# Reshaping a minibinder against apo-citrate lyase phosphoribosyl-dephospho-CoA transferase

The starting design was a 70-residue, three-helix minibinder modelled against apo-citrate lyase phosphoribosyl-dephospho-CoA transferase from Lutispora sp.

Target sequence, possibly one domain of the protein: MDGIFQINDNQVVETAHHFFITICAVSGSGGMEVYMDKELLKVLAAREQRWEMRRSIVEKQQNCLITITLCVPLLYRTDEEFGILFLKLCNNFYKTLVFKGHQVCFENCIQGDDGPAVFISTETEAKEIKKICREAEESIIGGRILDIDVMDRDGSPVGRGDIGLPPRKCFICENPAAICVSRRLHSANEISKCVMQLKKLIESNNEQFNKSPLPLIKDVYEEKDGISDDNQVKM

Starting binder: MRRRYDFRAKLLAVLEVVKSRGYSPEKTQRAFEVAADILVNGNPDDYGIDFNGHIDPQEIVDYIIRLLDD

The binder's N-terminal loop and first helix lay along the target helix bearing Leu44, Arg47, Glu48 and Trp51. Its second helix met a nonpolar patch around target Ile21, Ile23 and Leu40. The following loop reached target Lys130, Asp147 and Arg168, and the third helix rested by target Ala178 and Ser182.

All structures and outcomes here were computed, and no binding was measured. Each trial was compared with the parent, the best design up to that point.

## The helices and the N-terminal loop

Trial 1, Thr28→Val/Asp37→Glu, ranked worse than the parent. In the binder's second helix, position 28 lost its contact with target Ile23, while the longer Glu37 leaned more fully on target Val181. The binder also moved, and neither replacement could be blamed alone.

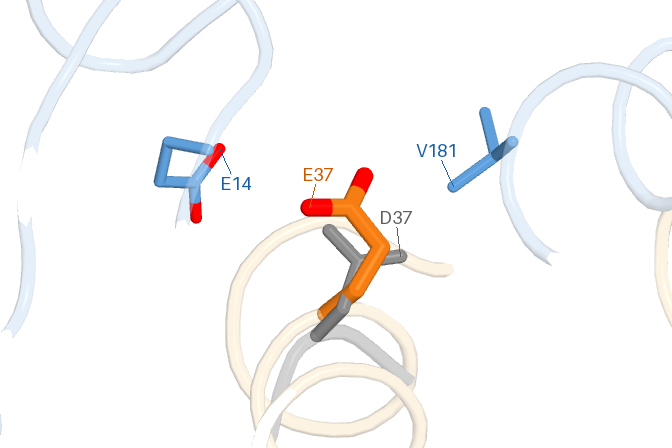
Asp37→Glu near target Glu14 and Val181, with the old side chain gray, the new one orange and target residues blue. The close-ups each come from a single predicted structure, whose polar contacts are dashed; the text follows the consensus of the predictions, so the two can differ.

In trial 2, Phe7→Trp/Gln29→Phe was predicted to be very harmful. Binder Phe7 had nestled against target Arg47, Glu48 and Trp51, and Gln29 had hydrogen-bonded to the backbone of target Ile21. The variant could not be placed reliably. Tryptophan may have been too bulky, or the loss of glutamine's polar group may have mattered.

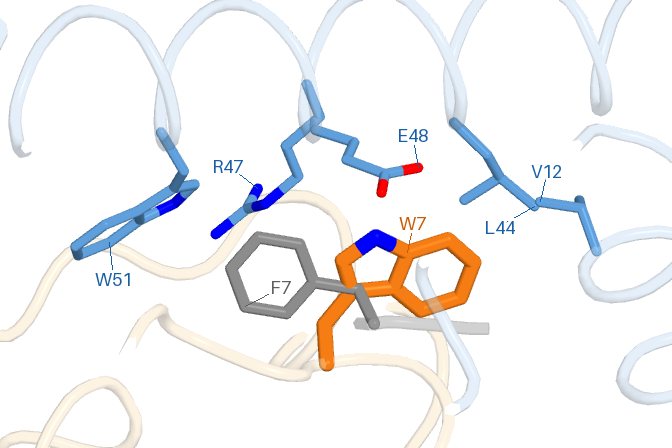
Phe7→Trp with target Val12, Leu44, Arg47, Glu48 and Trp51.

Leu67→Trp, in trial 3, ranked level with the parent. This third-helix residue kept its contact with target Ala178 and traded Ser182 for Ile179. The site apparently had room for a large ring without rewarding it.

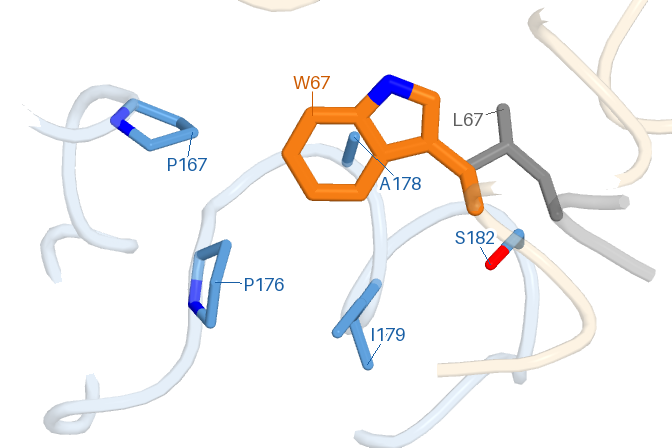
Leu67→Trp with target Pro167, Pro176, Ala178, Ile179 and Ser182.

Trial 4 tested Arg4→Pro, which was predicted to be harmless. In the N-terminal loop, binder Arg4 had lain against the equally positive target Arg55, whereas proline only grazed target Glu52. Any relief from repulsion may have been offset by lost contact. The starting design remained the parent.

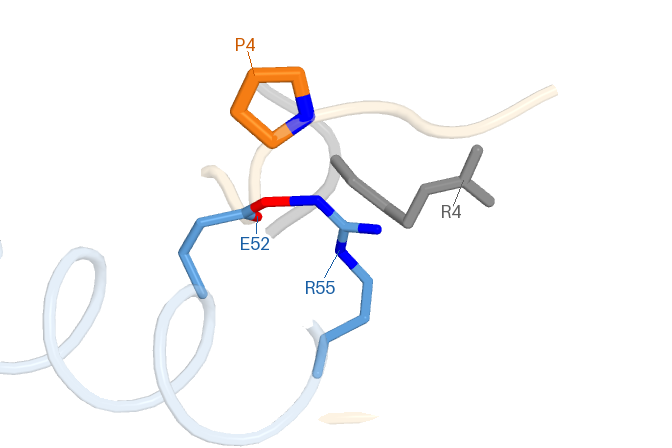
Arg4→Pro beside target Glu52 and Arg55.

## Around the loop after the second helix

Trial 5, Asp6→Asn/Pro44→Ile, greatly outperformed the parent in silico. Neutral Asn6 removed a negative charge from beside target Glu48. Binder Pro44 had only skimmed target Asp149, but isoleucine settled against target Pro157 and Gly159, where a branched hydrocarbon could plausibly cover nonpolar surface. This trial could not divide the credit, and both replacements entered the new parent.

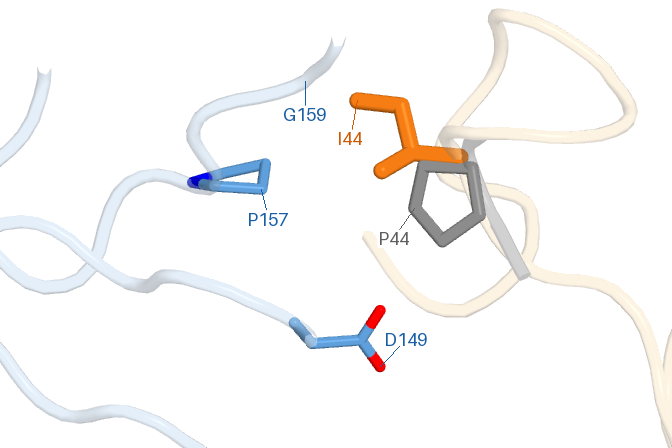
Pro44→Ile with target Asp149, Pro157 and Gly159.

Asp46→Leu/Tyr47→Trp ranked far worse in trial 6. Binder Asp46 had formed salt bridges with target Arg144 and Arg168, and leucine retained only the contact with target Ala177. Trp47 met target Val181, where tyrosine had met Ala178. Depriving two arginines of their acidic partner was a likely cost, though the larger ring may have contributed.

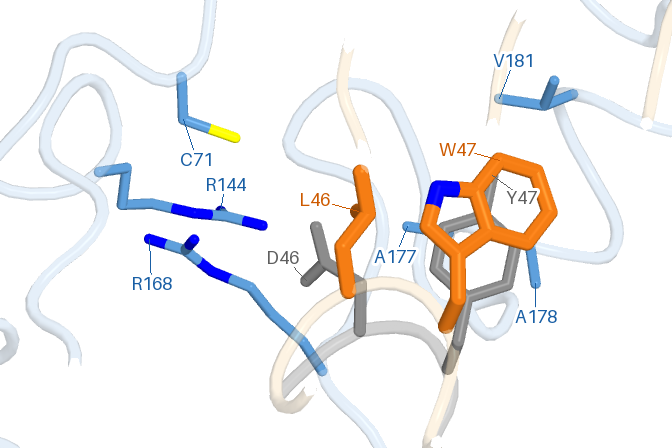
Asp46→Leu/Tyr47→Trp among target Cys71, Arg144, Arg168, Ala177, Ala178 and Val181.

Trial 7 moved to the chain ends with Arg2→Lys/Asp69→Asn and ranked about the same as the parent. Binder Arg2 had been near target Arg55, while lysine found no lasting partner. Position 69 brushed target Arg183 with or without its charge, suggesting that little depended on either side chain.

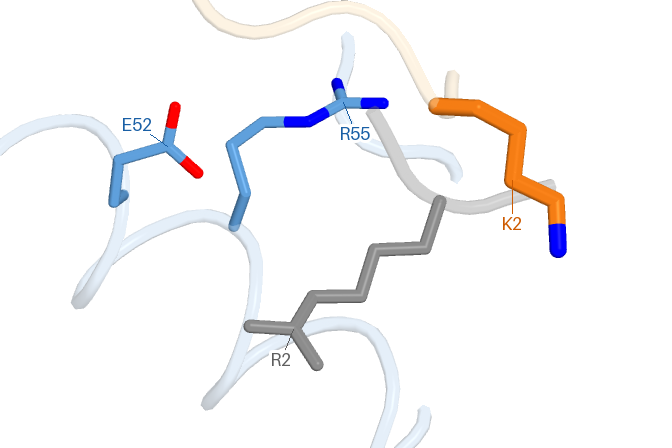
Arg2→Lys near target Glu52 and Arg55.

For trial 8, Ile38→Glu/Asn41→Val, the prediction was severely harmful. Binder Asn41, at the end of the second helix, had hydrogen-bonded to target Arg77, which a valine side chain cannot do. Ile38 had no regular target contact, but a charge there might have disturbed the binder's own fold. No dependable complex emerged to test either idea.

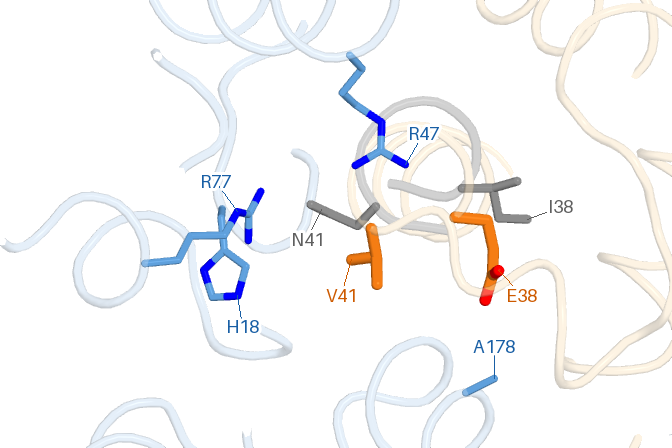
Ile38→Glu/Asn41→Val with target His18, Arg47, Arg77 and Ala178.

Asn43→Tyr underperformed badly in silico in trial 9. Binder Asn43 had sat lightly against target Asp147, Asp149 and Arg168. Tyrosine reached target Cys71 and hydrogen-bonded to the backbone of target Leu70, but the binder shifted. Its Ile44 left target Gly159, and its Asp45 lost a backbone hydrogen bond with target Arg168. The ring seemed to win its own contacts at its neighbours' expense.

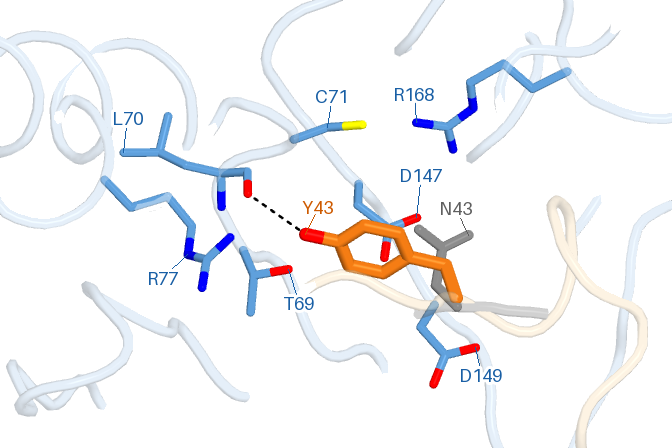
Asn43→Tyr amid target Thr69, Leu70, Cys71, Arg77, Asp147, Asp149 and Arg168.

Trial 10, Leu39→His/Asn43→Ala, ranked worse. Binder position 39 kept its backbone hydrogen bond to target Arg47, and Ala43 made only faint contact with target Asp147 and Arg168. Elsewhere, binder Asn52 lost its hydrogen bond to target Arg47. Together with the tyrosine result, this hinted that a compact polar residue suited position 43, although His39 could also have been responsible.

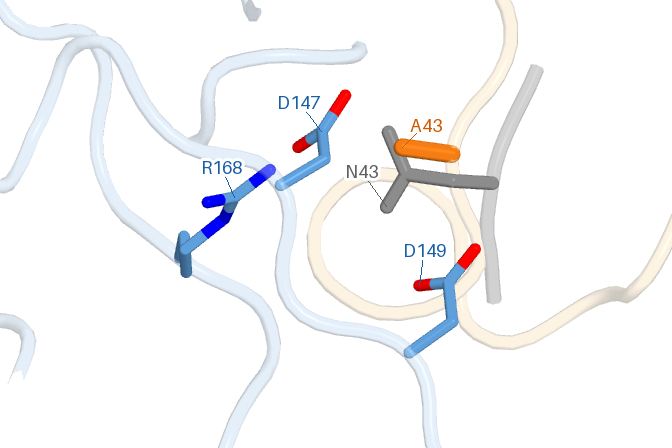
Asn43→Ala beside target Asp147, Asp149 and Arg168.

In trial 11, Asn41→Ile/Asp50→Leu ranked far below the parent. Binder Ile41 lay against target Thr15 and His17 and bonded to target Arg77 through its backbone, while position 50 lost touch with target Pro157. The binder moved, pulling its Leu11 and Leu12 off target Met36. Both nonpolar replacements of Asn41 had now fared poorly, suggesting a need for its amide, but neither was tested alone.

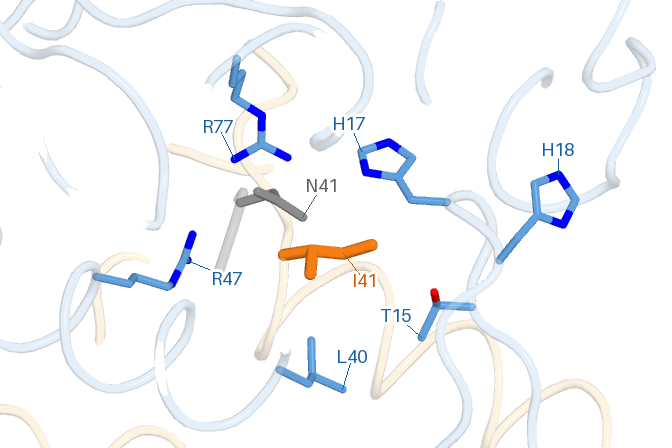
Asn41→Ile with target Thr15, His17, His18, Leu40, Arg47 and Arg77.

## Contacts near target Arg183, Arg55 and Arg184

Trial 12, Arg66→Trp, was predicted to be harmful. In the third helix, binder Arg66 had only grazed target Arg183, and tryptophan gained a contact with target Ile179. Meanwhile binder Leu15 parted from target Ile21, and binder Asp46 from target Ala177. The contacts gave no clear reason for the decline.

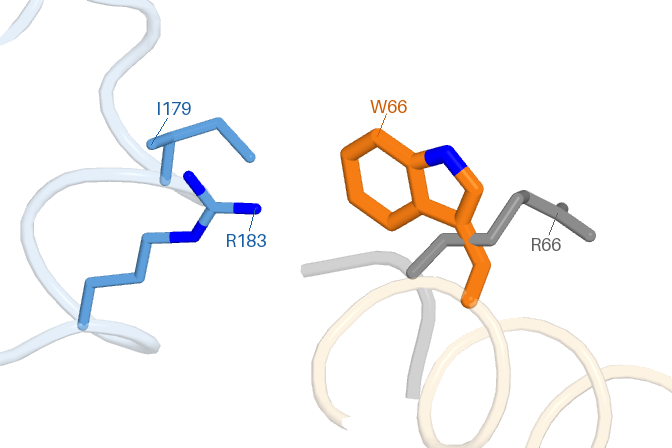
Arg66→Trp next to target Ile179 and Arg183.

Arg4→Tyr/Thr28→Met made no appreciable difference to the ranking in trial 13. Binder Arg4 had been marginally in contact with target Glu52 and Arg55, as had Thr28 with target Ile23 and Met32. Neither new side chain engaged the target consistently, so there seemed to have been little to lose.

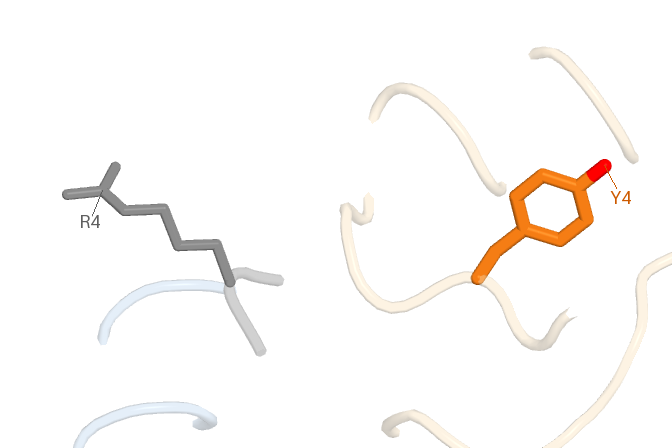
Arg4→Tyr, with the old binder laid onto the new pose and no target residue close enough to draw.

Trial 14, Asn6→Lys/Glu33→Asp, was predicted to be harmless. Binder Lys6 hydrogen-bonded to target Glu48 through its backbone but formed no salt bridge, despite the opposite charges. Asp33, like the glutamate before it, just brushed target Arg184. The design from trial 5 remained the parent.

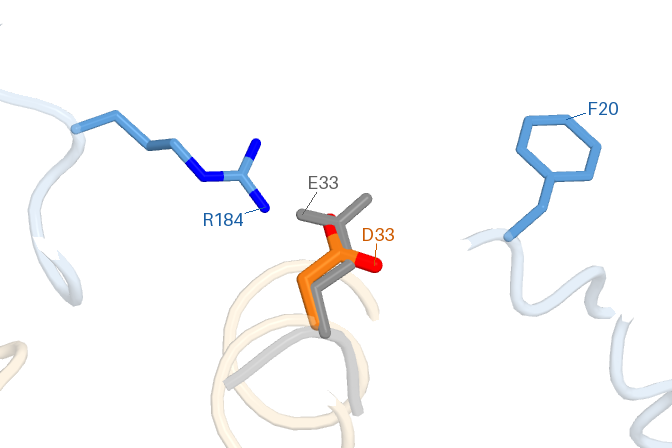
Glu33→Asp near target Phe20 and Arg184.

## The loop, the second helix and the C-terminus

With Ile44→Ser, trial 15 fell far behind the parent in silico. The binder's loop gave up its contacts with target Pro157 and Gly159, and the small, polar serine merely skimmed target Asp149, much as proline had. This single replacement showed that the predictions depended strongly on Ile44, probably for its nonpolar reach.

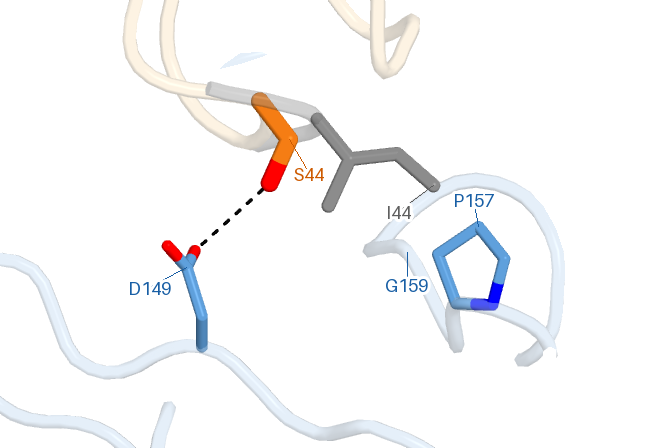
Ile44→Ser with target Asp149, Pro157 and Gly159.

Trial 16, Glu33→Asp/Val40→Ala, outperformed the parent in silico. Binder Ala40 gave up valine's contacts with target Phe19, Val43 and Leu44 but kept the backbone hydrogen bond to target Arg47. Asp33 now met target Thr22 and hydrogen-bonded to the backbone of target Ile23, and binder Phe32 gained target Ala25 and Met32. Since Asp33 had brought no gain alongside Lys6, the smaller Ala40 may have let the helix settle differently, though it was never tested alone. Both were carried forward.

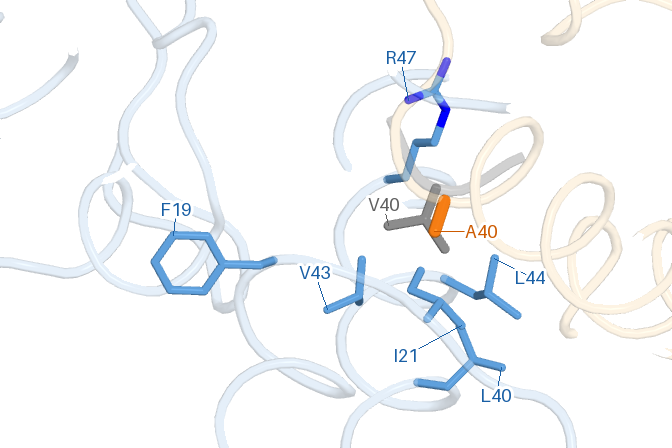
Val40→Ala among target Phe19, Ile21, Leu40, Val43, Leu44 and Arg47.

Asp45→Glu/Asp46→Glu, in trial 17, was predicted to be strongly harmful. Binder Asp45 had made a salt bridge with target Lys130 and hydrogen bonds to the backbones of target Arg160 and Arg168. Glu45 lost all of these and lay against target Trp51. Glu46 kept the salt bridge to target Arg168 but lost the one to Arg144 and approached the acidic target Asp147. Charge was unchanged, so side-chain length seemed to matter in this loop.

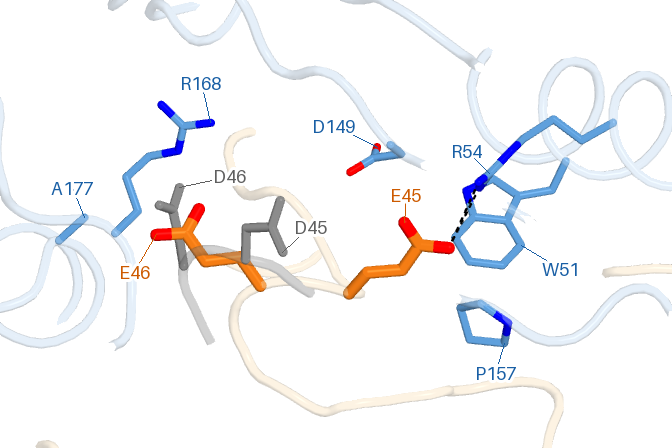
Asp45→Glu/Asp46→Glu, with the old binder laid onto the new pose, near target Trp51, Arg54, Asp149, Pro157, Arg168 and Ala177.

In trial 18, Asp70→Ala ranked better and was kept. The binder's terminal aspartate had only glanced off target Arg183, whereas alanine hydrogen-bonded to it through the backbone. At the other end of the chain, binder Arg2 and Arg3 gained contacts with target Arg55. A smaller side chain may have eased the backbone's approach, but the contacts did not fully explain the gain.

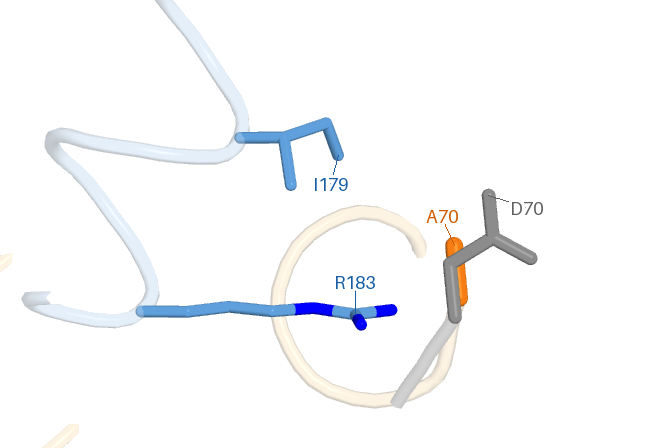
Asp70→Ala beside target Ile179 and Arg183.

## What the target wants from a binder

The best design carried Asp6→Asn/Glu33→Asp/Val40→Ala/Pro44→Ile/Asp70→Ala. It ranked far better than the start, and its interface was predicted with confidence.

Final binder: MRRRYNFRAKLLAVLEVVKSRGYSPEKTQRAFDVAADILANGNIDDYGIDFNGHIDPQEIVDYIIRLLDA

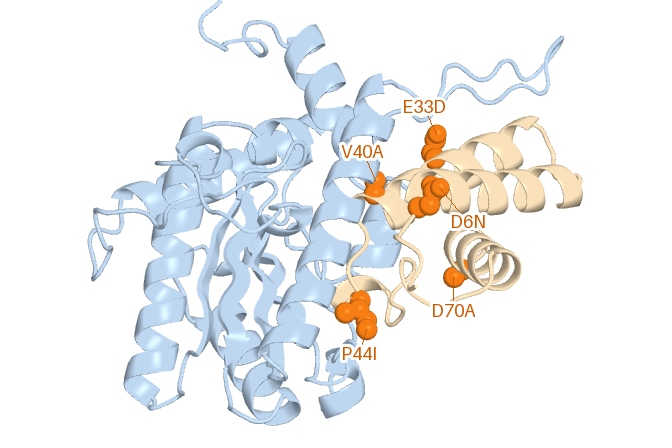
The whole final complex, with the target pale blue, the binder pale orange and side chains that differ from the start as orange spheres.

The predictions favored a closely fitted loop after the binder's second helix. The clearest preferences there were a nonpolar isoleucine at binder position 44, against target Pro157 and Gly159, and a compact asparagine at 43, which ended up hydrogen-bonded to target Asp147 and Asp149. Paired replacements also supported short aspartates at 45 and 46, facing target Lys130 and Arg168, and an asparagine at 41 for target Arg77.

Outside that loop, the favored design kept binder Phe7 against target Trp51, and Leu11 and Leu12 against target Met36. It had alanines at 40 and 70, whose backbones bonded to target Arg47 and Arg183, an uncharged residue at 6, and Asp33 in a salt bridge with target Arg184. Binder positions 2, 4, 67 and 69 tolerated the changes tried.

The predictions argued against bulky rings at binder positions 43 and 66, a small polar residue at 44, lengthening the loop's aspartates, and swapping its polar anchors for hydrocarbon. A new contact alone was a poor guide, since several variants gained one while loosening the fit elsewhere.